# Tuning an antibody against an HMA domain

The target is an HMA (heavy-metal-associated) domain-containing protein from Pseudomonadota, possibly just one domain of it. The binder, an antibody Fv, sits on a cysteine-bearing loop and the helix that follows.

Target: MQVFNVEGMSCGHCVRAITQAVQAKDPAASVRVDLAAKEVGVESALTPDQVIALISEEGYGVKLA

Starting design: VH: QVQLVQSGAEVKKPGASVKVSCKAFGYTFTDHPIHWVRQAPGQGLEWVGWIFVDSGNTKYAQKFQGRVTMTRDTSISTAYMELSRLRSDDTAVYYCARDDHYGDSDWLGVWGQGTMVTVSS VL: DIQMTQSPSSVSASVGDRVTIACRASQDVGGYLNWYQQRPGKAPQLLIYAASTLHSGVPSRFSGSGSGTDFTLTINSLQPEDFATYYCQQTRELPFTFGGGTKLEIK

Modelled complex:
């Protein structure tokens, strides 16, 4: 599981937006969003750089934790 | 007590701009997005957009893209909505509302009192 | 954009009546559906979120049901303070669109 620190995710919709963005590229991916910790955990065939790009395109600040 | 207090009524001519403020009280301002919703006289509610107060990121309904700008000043816990190139059908009450959430669900849990913007020649 | 259609647009009823208000989405919104009440001259107030969860302080005579595209707000035993306009809103996807409203009037 790769863990990312994500800024700007302060809503319920954020959980769905990030999950859907990752799963659109890797339908088998497992995504966990912790709004309180500002963390996203991803189990996927995508590289960390690919995940960062997907989350960034949704409008969030993101870096590998 | 959680509260949103908006600026006073505005009267504008077509082609002008208006900037409405929304000051937050009683909670951590950066923890909640702010929605803007308008209501023309005698009409229903229309979602304009929202701002993520912590990052400043915005999303707007397509109809307002290019004419609306939402901003905030975290030092005074205040959100703003500016609408440009006004026309008569922009006459409405403009509300700010705090986003609340549980899990992956959002709702507009706290509303400002509304700001009437009248556009007339 | 997801269109939200409310019916009826208005309804006349008496104190003590049971009223149902329908909301239909143009596509599946799951359970991401809220209901708001707006009394004349006032800002809207949340009644129900996530299709069926009553907001804190909302009387139990209000209930919400449905999922997907078809949703219902029910008011049992109407009270004088319930005469208002009711709006549904989907939050499945942006823009978070509202229904056109249902005005509940005293008969």
């Amino acid at each position: 599981m790769q863990v990312f620190n994500v800024e700007g995710m302060s809503c319920g919709h954020c959980v769905r937006a990030i999950t859907q963005a990752v799963q659109a590229k890797d339908p088998a991916a497992s995504v966990r969003v912790d709004l309180a910790a500002k963390e996203v955990g991803v189990e996927s065939a995508l590289t960390p750089d690919q995940v960062i790009a997907l989350i960034s395109e949704e409008g969030y600040g993101v870096k590998l934790a | 007590q959680v509260q949103l207090v908006q600026s006073g009524a505005e009267v504008k001519k077509p082609g002008a701009s208006v900037k409405v403020s929304c000051k937050a009280f009683g909670y951590t301002f950066t923890d909640h997005p702010i929605h803007w919703v308008r209501q023309a006289p005698g009409q229903g509610l229309e979602w304009v957009g929202w701002i993520f107060v912590d990052s400043g990121n915005t999303k707007y309904a397509q109809k307002f893209q290019g004419r609306v700008t939402m901003t905030r000043d975290t030092s005074i816990s205040t959100a703003y909505m500016e609408l440009s190139r006004l026309r008569s059908d922009d006459t409405a009450v403009y509300y700010c509302a705090r986003d609340d959430h549980y899990g992956d669900s959002d709702w507009l849990g706290v509303w400002g009192q509304g700001t009437m913007v009248t556009v007339s020649s | 954009d997801i269109q939200m259609t409310q019916s009826p647009s208005s309804v006349s009823a008496s104190v003590g009546d049971r009223v149902t208000i329908a909301c239909r989405a143009s596509q599946d919104v799951g359970g991401y559906l809220n209901w708001y009440q707006q009394r004349p001259g006032k800002a809207p107030q949340l009644l129900i979120y996530a299709a069926s969860t009553l907001h804190s302080g909302v009387p139990s005579r209000f209930s919400g049901s449905g999922s997907g595209t078809d949703f219902t707000l029910t008011i049992n035993s109407l009270q004088p303070e319930d005469f208002a306009t009711y709006y549904c809103q989907q939050t499945r996807e942006l823009p978070f669109t509202f229904g056109g409203g249902t005005k509940l009037e005293i008969k």

All structures and binding effects here are computed, and would need experiments to confirm them. Heavy and light chain residues carry H: and L:, target residues have no prefix, and numbering is sequential along each chain.

## 1. H:D104N and H:D106S

Problem: In CDR-H3, H:D104 lies against V15 and R16, while H:D106 hydrogen-bonds to the backbone of G12 and H13. What happens when both become neutral?

Solution: Computed binding goes down sharply, and no reliable pose emerges. The acids may suit positively charged R16 and the backbone NH groups at the helix's start.

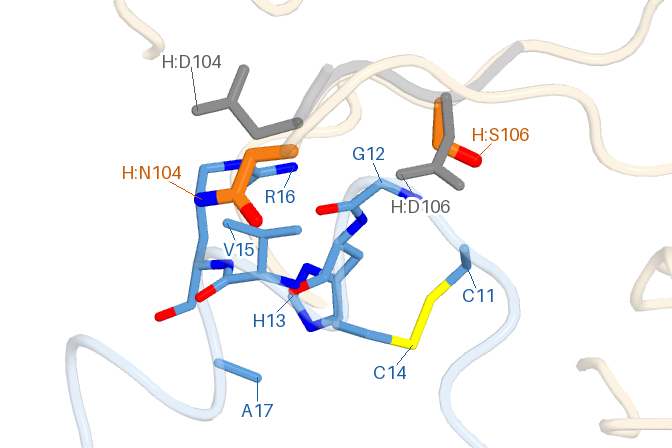
H:D104N and H:D106S overlaid on the earlier pose near G12, H13 and R16, with old side chains gray, new ones orange and target residues blue. Dashes in these pictures mark polar contacts in a single prediction; the text counts only contacts that most of the models share.

## 2. H:D104G and L:Y32F

Problem: H:D104 and CDR-L1's L:Y32 both touch R16. What if one loses its side chain and the other its hydroxyl?

Solution: The candidate is predicted to bind far worse and cannot be placed confidently. Either mutation could disturb the surroundings of R16.

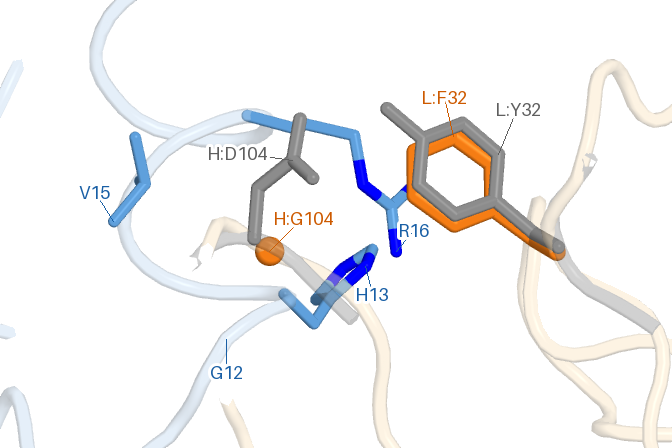
H:D104G and L:Y32F overlaid on the earlier pose near V15 and R16.

## 3. H:D99G and L:Y32F

Problem: H:D99 in CDR-H3 grazes S10 and C11. How does glycine fare there, with phenylalanine again replacing the tyrosine beside R16?

Solution: The pair badly underperforms in silico, leaving the pose uncertain. Glycine may loosen CDR-H3, though its effect is not isolated.

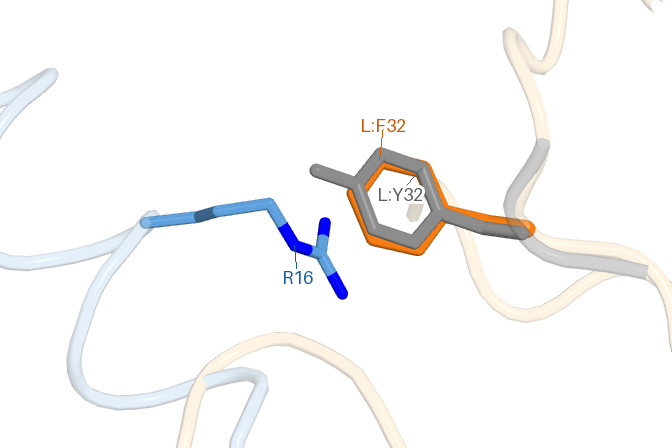
L:Y32F overlaid on the earlier pose beside R16.

## 4. H:F52Y, H:D99N, H:S105Q and L:E93K

Problem: H:F52 in CDR-H2 rests on G8, C11 and C14. H:D99 brushes S10 and C11, H:S105 brushes G12, and L:E93 brushes H13. What does changing all four do?

Solution: Computed binding is about the same, so the start remains the running best. The tyrosine only skims the target and H:H101 loses G12, but H:D54 bonds to the G8 backbone and L:L94 meets H13. Gains and losses may cancel.

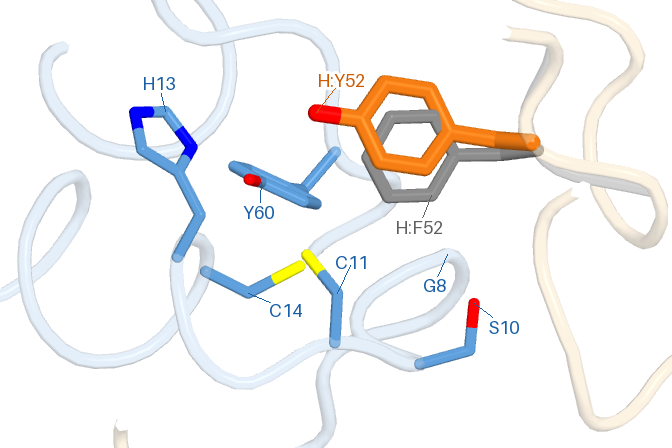
H:F52Y near G8, C11 and C14.

## 5. H:D54H, H:N57R, H:D104Y and L:L94T

Problem: H:D54 skims G8 through S10, H:N57 bonds to the G59 backbone, H:D104 contacts V15 and R16, and L:L94 grazes H13. How do three larger side chains and a threonine fare?

Solution: They are expected to reduce affinity greatly, and no dependable pose results. Added bulk and two lost acids are plausible causes.

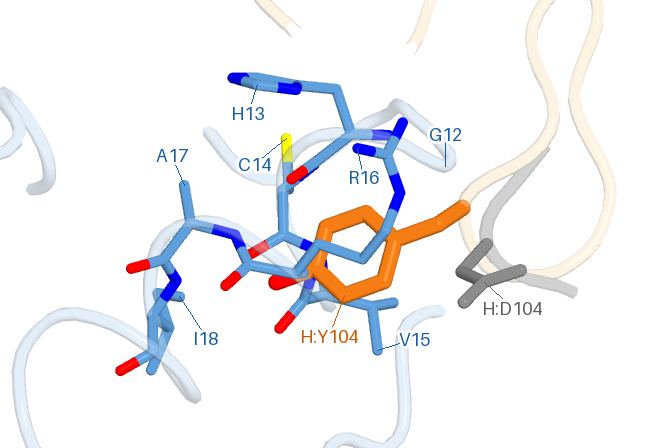
H:D104Y overlaid on the earlier pose near V15 and R16.

## 6. H:D99I, H:G103S, L:E93R and L:F96S

Problem: In CDR-L3, L:F96 presses on H13 and L:E93 brushes it. H:D99 lightly touches S10 and C11, as H:G103 does G12, V15 and L35. What follows from replacing them?

Solution: Computed binding drops steeply, with the pose unresolved. Losing the aromatic surface against H13 may contribute.

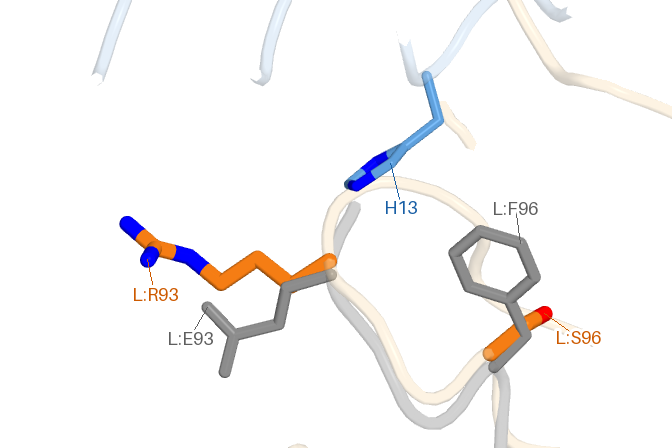
L:E93R and L:F96S overlaid on the earlier pose beside H13.

## 7. H:D54L, H:D99L, L:R92S and L:L94T

Problem: Both aspartates skim the target loop, and L:L94 grazes H13. L:R92 bonds to R16 through its backbone but brings like charges together. What do uncharged replacements do?

Solution: This candidate is predicted to bind worse and lacks a trustworthy pose. Leucines beside a polar loop may cost more than any relief from repulsion.

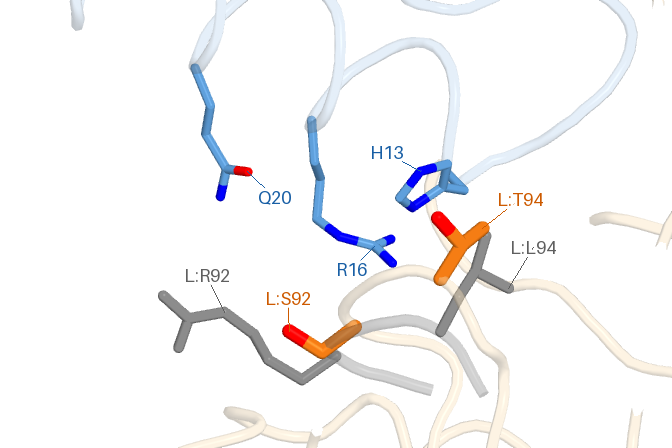
L:R92S and L:L94T near H13, R16 and Q20.

## 8. H:D54S and L:Y32D

Problem: H:D54 lightly contacts G8 through S10, and L:Y32 lies against R16. What if the first gives up an acid and the second gains one?

Solution: Expected affinity falls a long way, with no clear pose. R16 may prefer a ring here to an opposite charge, or H:D54 may matter more than its contacts suggest.

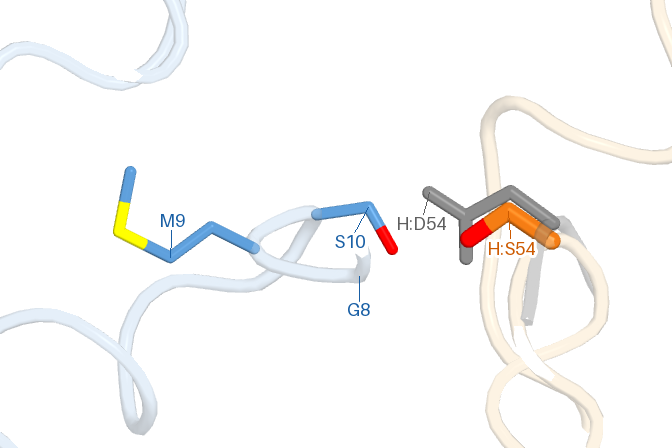
H:D54S near G8, M9 and S10.

## 9. H:F52H and H:S55A

Problem: H:F52 covers G8, C11 and C14, while H:S55 just reaches G8. How does CDR-H2 fare with histidine and alanine?

Solution: The candidate outperforms the start in silico and becomes the running best. H:H52 hydrogen-bonds to S10 and the G8 backbone, and H:A55 rests on E7. H:D54 and H:N57 also bond to the G8 backbone, while H:H101 trades its G12 contact for a bond to the S10 backbone. A polar ring probably suits this loop's exposed polar groups, though alanine may share the credit.

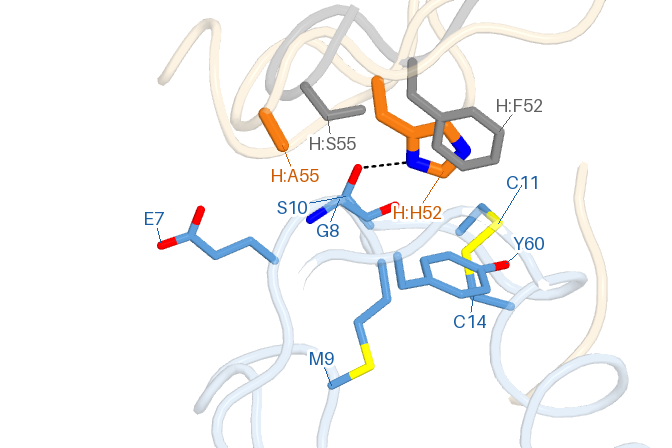
H:F52H and H:S55A near E7, G8 and S10.

## 10. H:S105K and L:Y32F

Problem: H:S105 grazes G12 and R16, and L:Y32 flanks R16. What do lysine and phenylalanine change?

Solution: Computed binding holds roughly level, and neither mutation is kept. The lysine skims G12 and the phenylalanine still meets R16. The hydroxyl looks dispensable, which points toward the glycines in candidates 2 and 3.

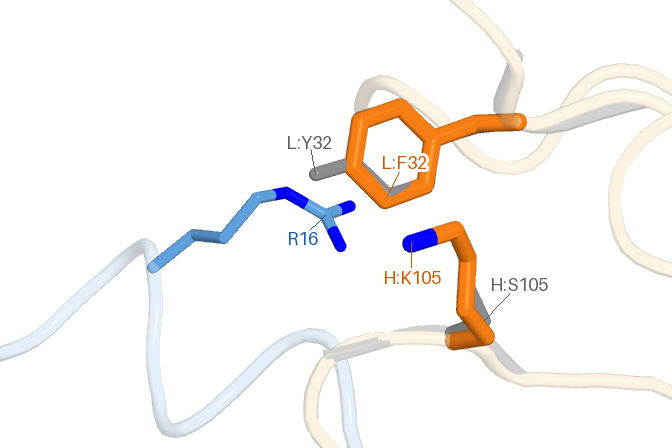
L:Y32F and H:S105K with R16.

## 11. H:D104G and L:E93Y

Problem: H:D104 contacts V15 and bonds to R16 through its own backbone, while L:E93 brushes H13 and R16. What about glycine and tyrosine?

Solution: The pair is predicted to bind much worse, without a settled pose. Two acids near R16 disappear, and glycine may leave that backbone too mobile.

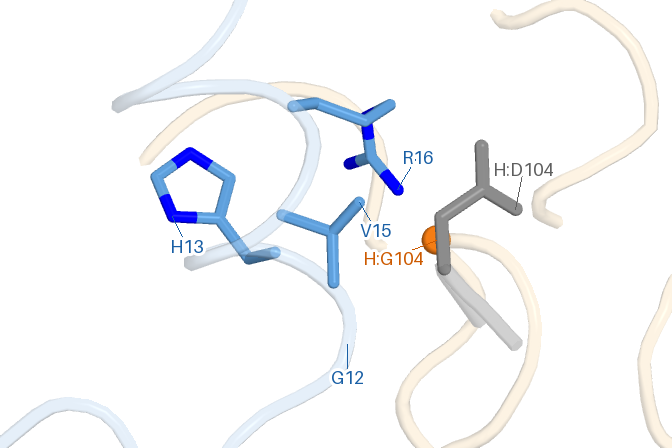
H:D104G overlaid on the earlier pose near V15 and R16.

## 12. H:P33A, H:H101Y, H:S105V and L:R92N

Problem: H:P33 in CDR-H1 touches S10, and H:H101 contacts S10, C11 and L35. H:S105 skims G12 and R16, and the L:R92 backbone bonds to R16. How do these four mutations combine?

Solution: Computed binding goes up, making this the running best. H:Y101 lies against S10, C11 and L35, while H:A33 and H:V105 make only glancing contact. L:N92 keeps the backbone bond. H:D104 gains a salt bridge with R16, H:H52 bonds to the S10 backbone, and H:D106 settles against H13. Less positive charge near R16 and a broader ring may both help.

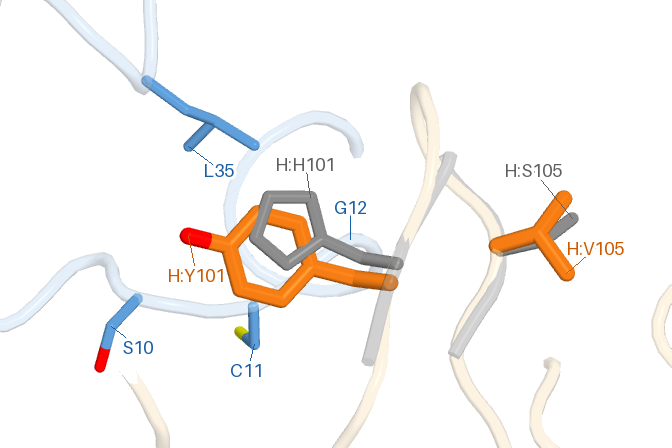
H:H101Y and H:S105V near S10, C11, G12 and L35.

## 13. H:D104Y and H:V105P

Problem: H:D104 now pairs with the charge of R16, and H:V105 grazes G12. What do tyrosine and proline do here?

Solution: They underperform the running best by a wide margin in silico, and the pose is uncertain. Tyrosine cannot form the salt bridge, and proline may distort the loop.

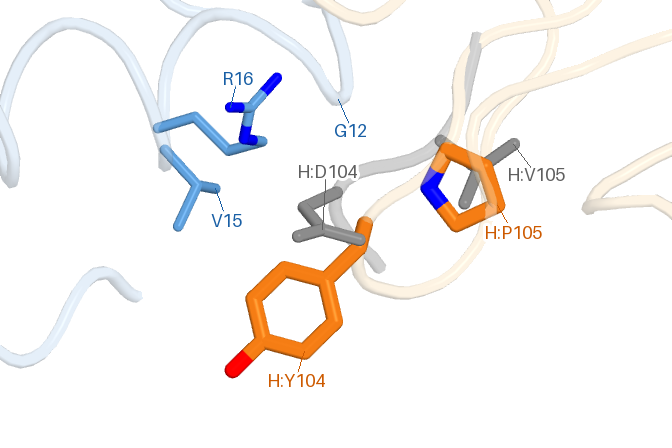
H:D104Y and H:V105P near G12, V15 and R16.

## 14. H:H52A, H:V53T, H:Y101S and L:E93K

Problem: H:H52 bonds to G8 and S10, and H:Y101 covers S10, C11 and L35. H:V53 has no lasting target contact, and L:E93 brushes H13. What comes of swapping all four?

Solution: The set is expected to reduce affinity substantially. H:A52 retains only G8, and H:S101 hardly reaches the target. New bonds from H:A33 and H:D54 to S10 apparently cannot replace two rings.

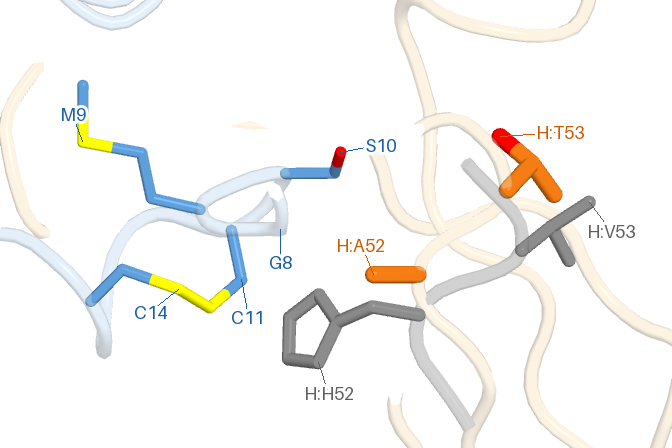
H:H52A and H:V53T near G8, S10 and C11.

## 15. H:V53A and H:D99N

Problem: H:V53 makes no consistent target contact, and H:D99 skims S10 and C11. Does trimming one and neutralizing the other matter?

Solution: The candidate is predicted to bind better, and both mutations are kept. Their own contacts are unchanged, though H:H52 now reaches M9. The contacts do not clearly explain the gain.

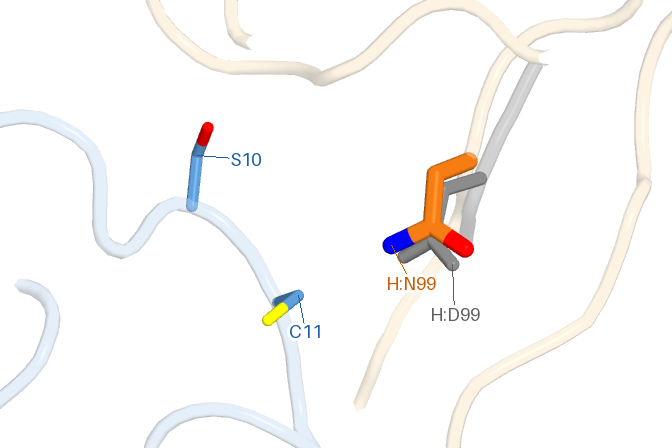
H:D99N near S10 and C11.

## What this target wants

Candidate 15 is the overall best and is predicted to bind far better than the start. It carries H:P33A, H:F52H, H:V53A, H:S55A, H:D99N, H:H101Y, H:S105V and L:R92N.

Final design: VH: QVQLVQSGAEVKKPGASVKVSCKAFGYTFTDHAIHWVRQAPGQGLEWVGWIHADAGNTKYAQKFQGRVTMTRDTSISTAYMELSRLRSDDTAVYYCARNDYYGDVDWLGVWGQGTMVTVSS VL: DIQMTQSPSSVSASVGDRVTIACRASQDVGGYLNWYQQRPGKAPQLLIYAASTLHSGVPSRFSGSGSGTDFTLTINSLQPEDFATYYCQQTNELPFTFGGGTKLEIK

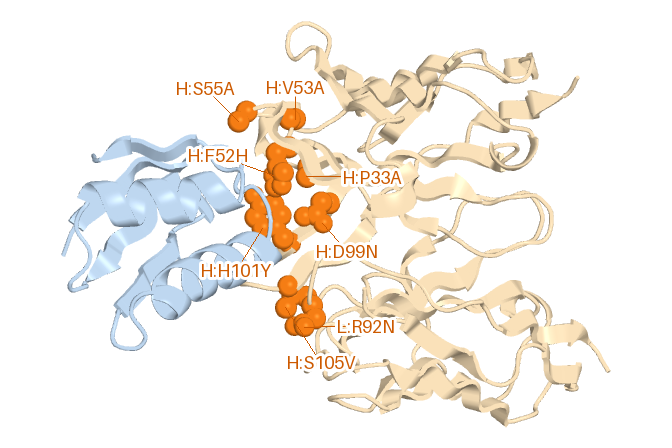
The final complex, with the target pale blue, the binder pale orange and mutated side chains as orange spheres.

Mutations always came in groups, so preferences at single positions are inferences. Along G8 to C11, the predictions favor hydrogen-bonding side chains at H:H52, H:D54 and H:N57, with H:D54 also pairing with K38. The rings of H:W50 and H:Y101 cover C11.

On the helix, they favor keeping H:D106 at the G12 and H13 backbone, and nonpolar L:L94 and L:F96 against H13. R16 appears to want acidic H:D104, an aromatic ring at L:32, and backbone bonds from L:T91 and neutral L:N92.

Every candidate that replaced H:D104 is predicted to bind far worse. The predictions also disfavor combinations that remove the interface rings, or that put glycine or a hydrophobic residue at H:99, where asparagine is accommodated.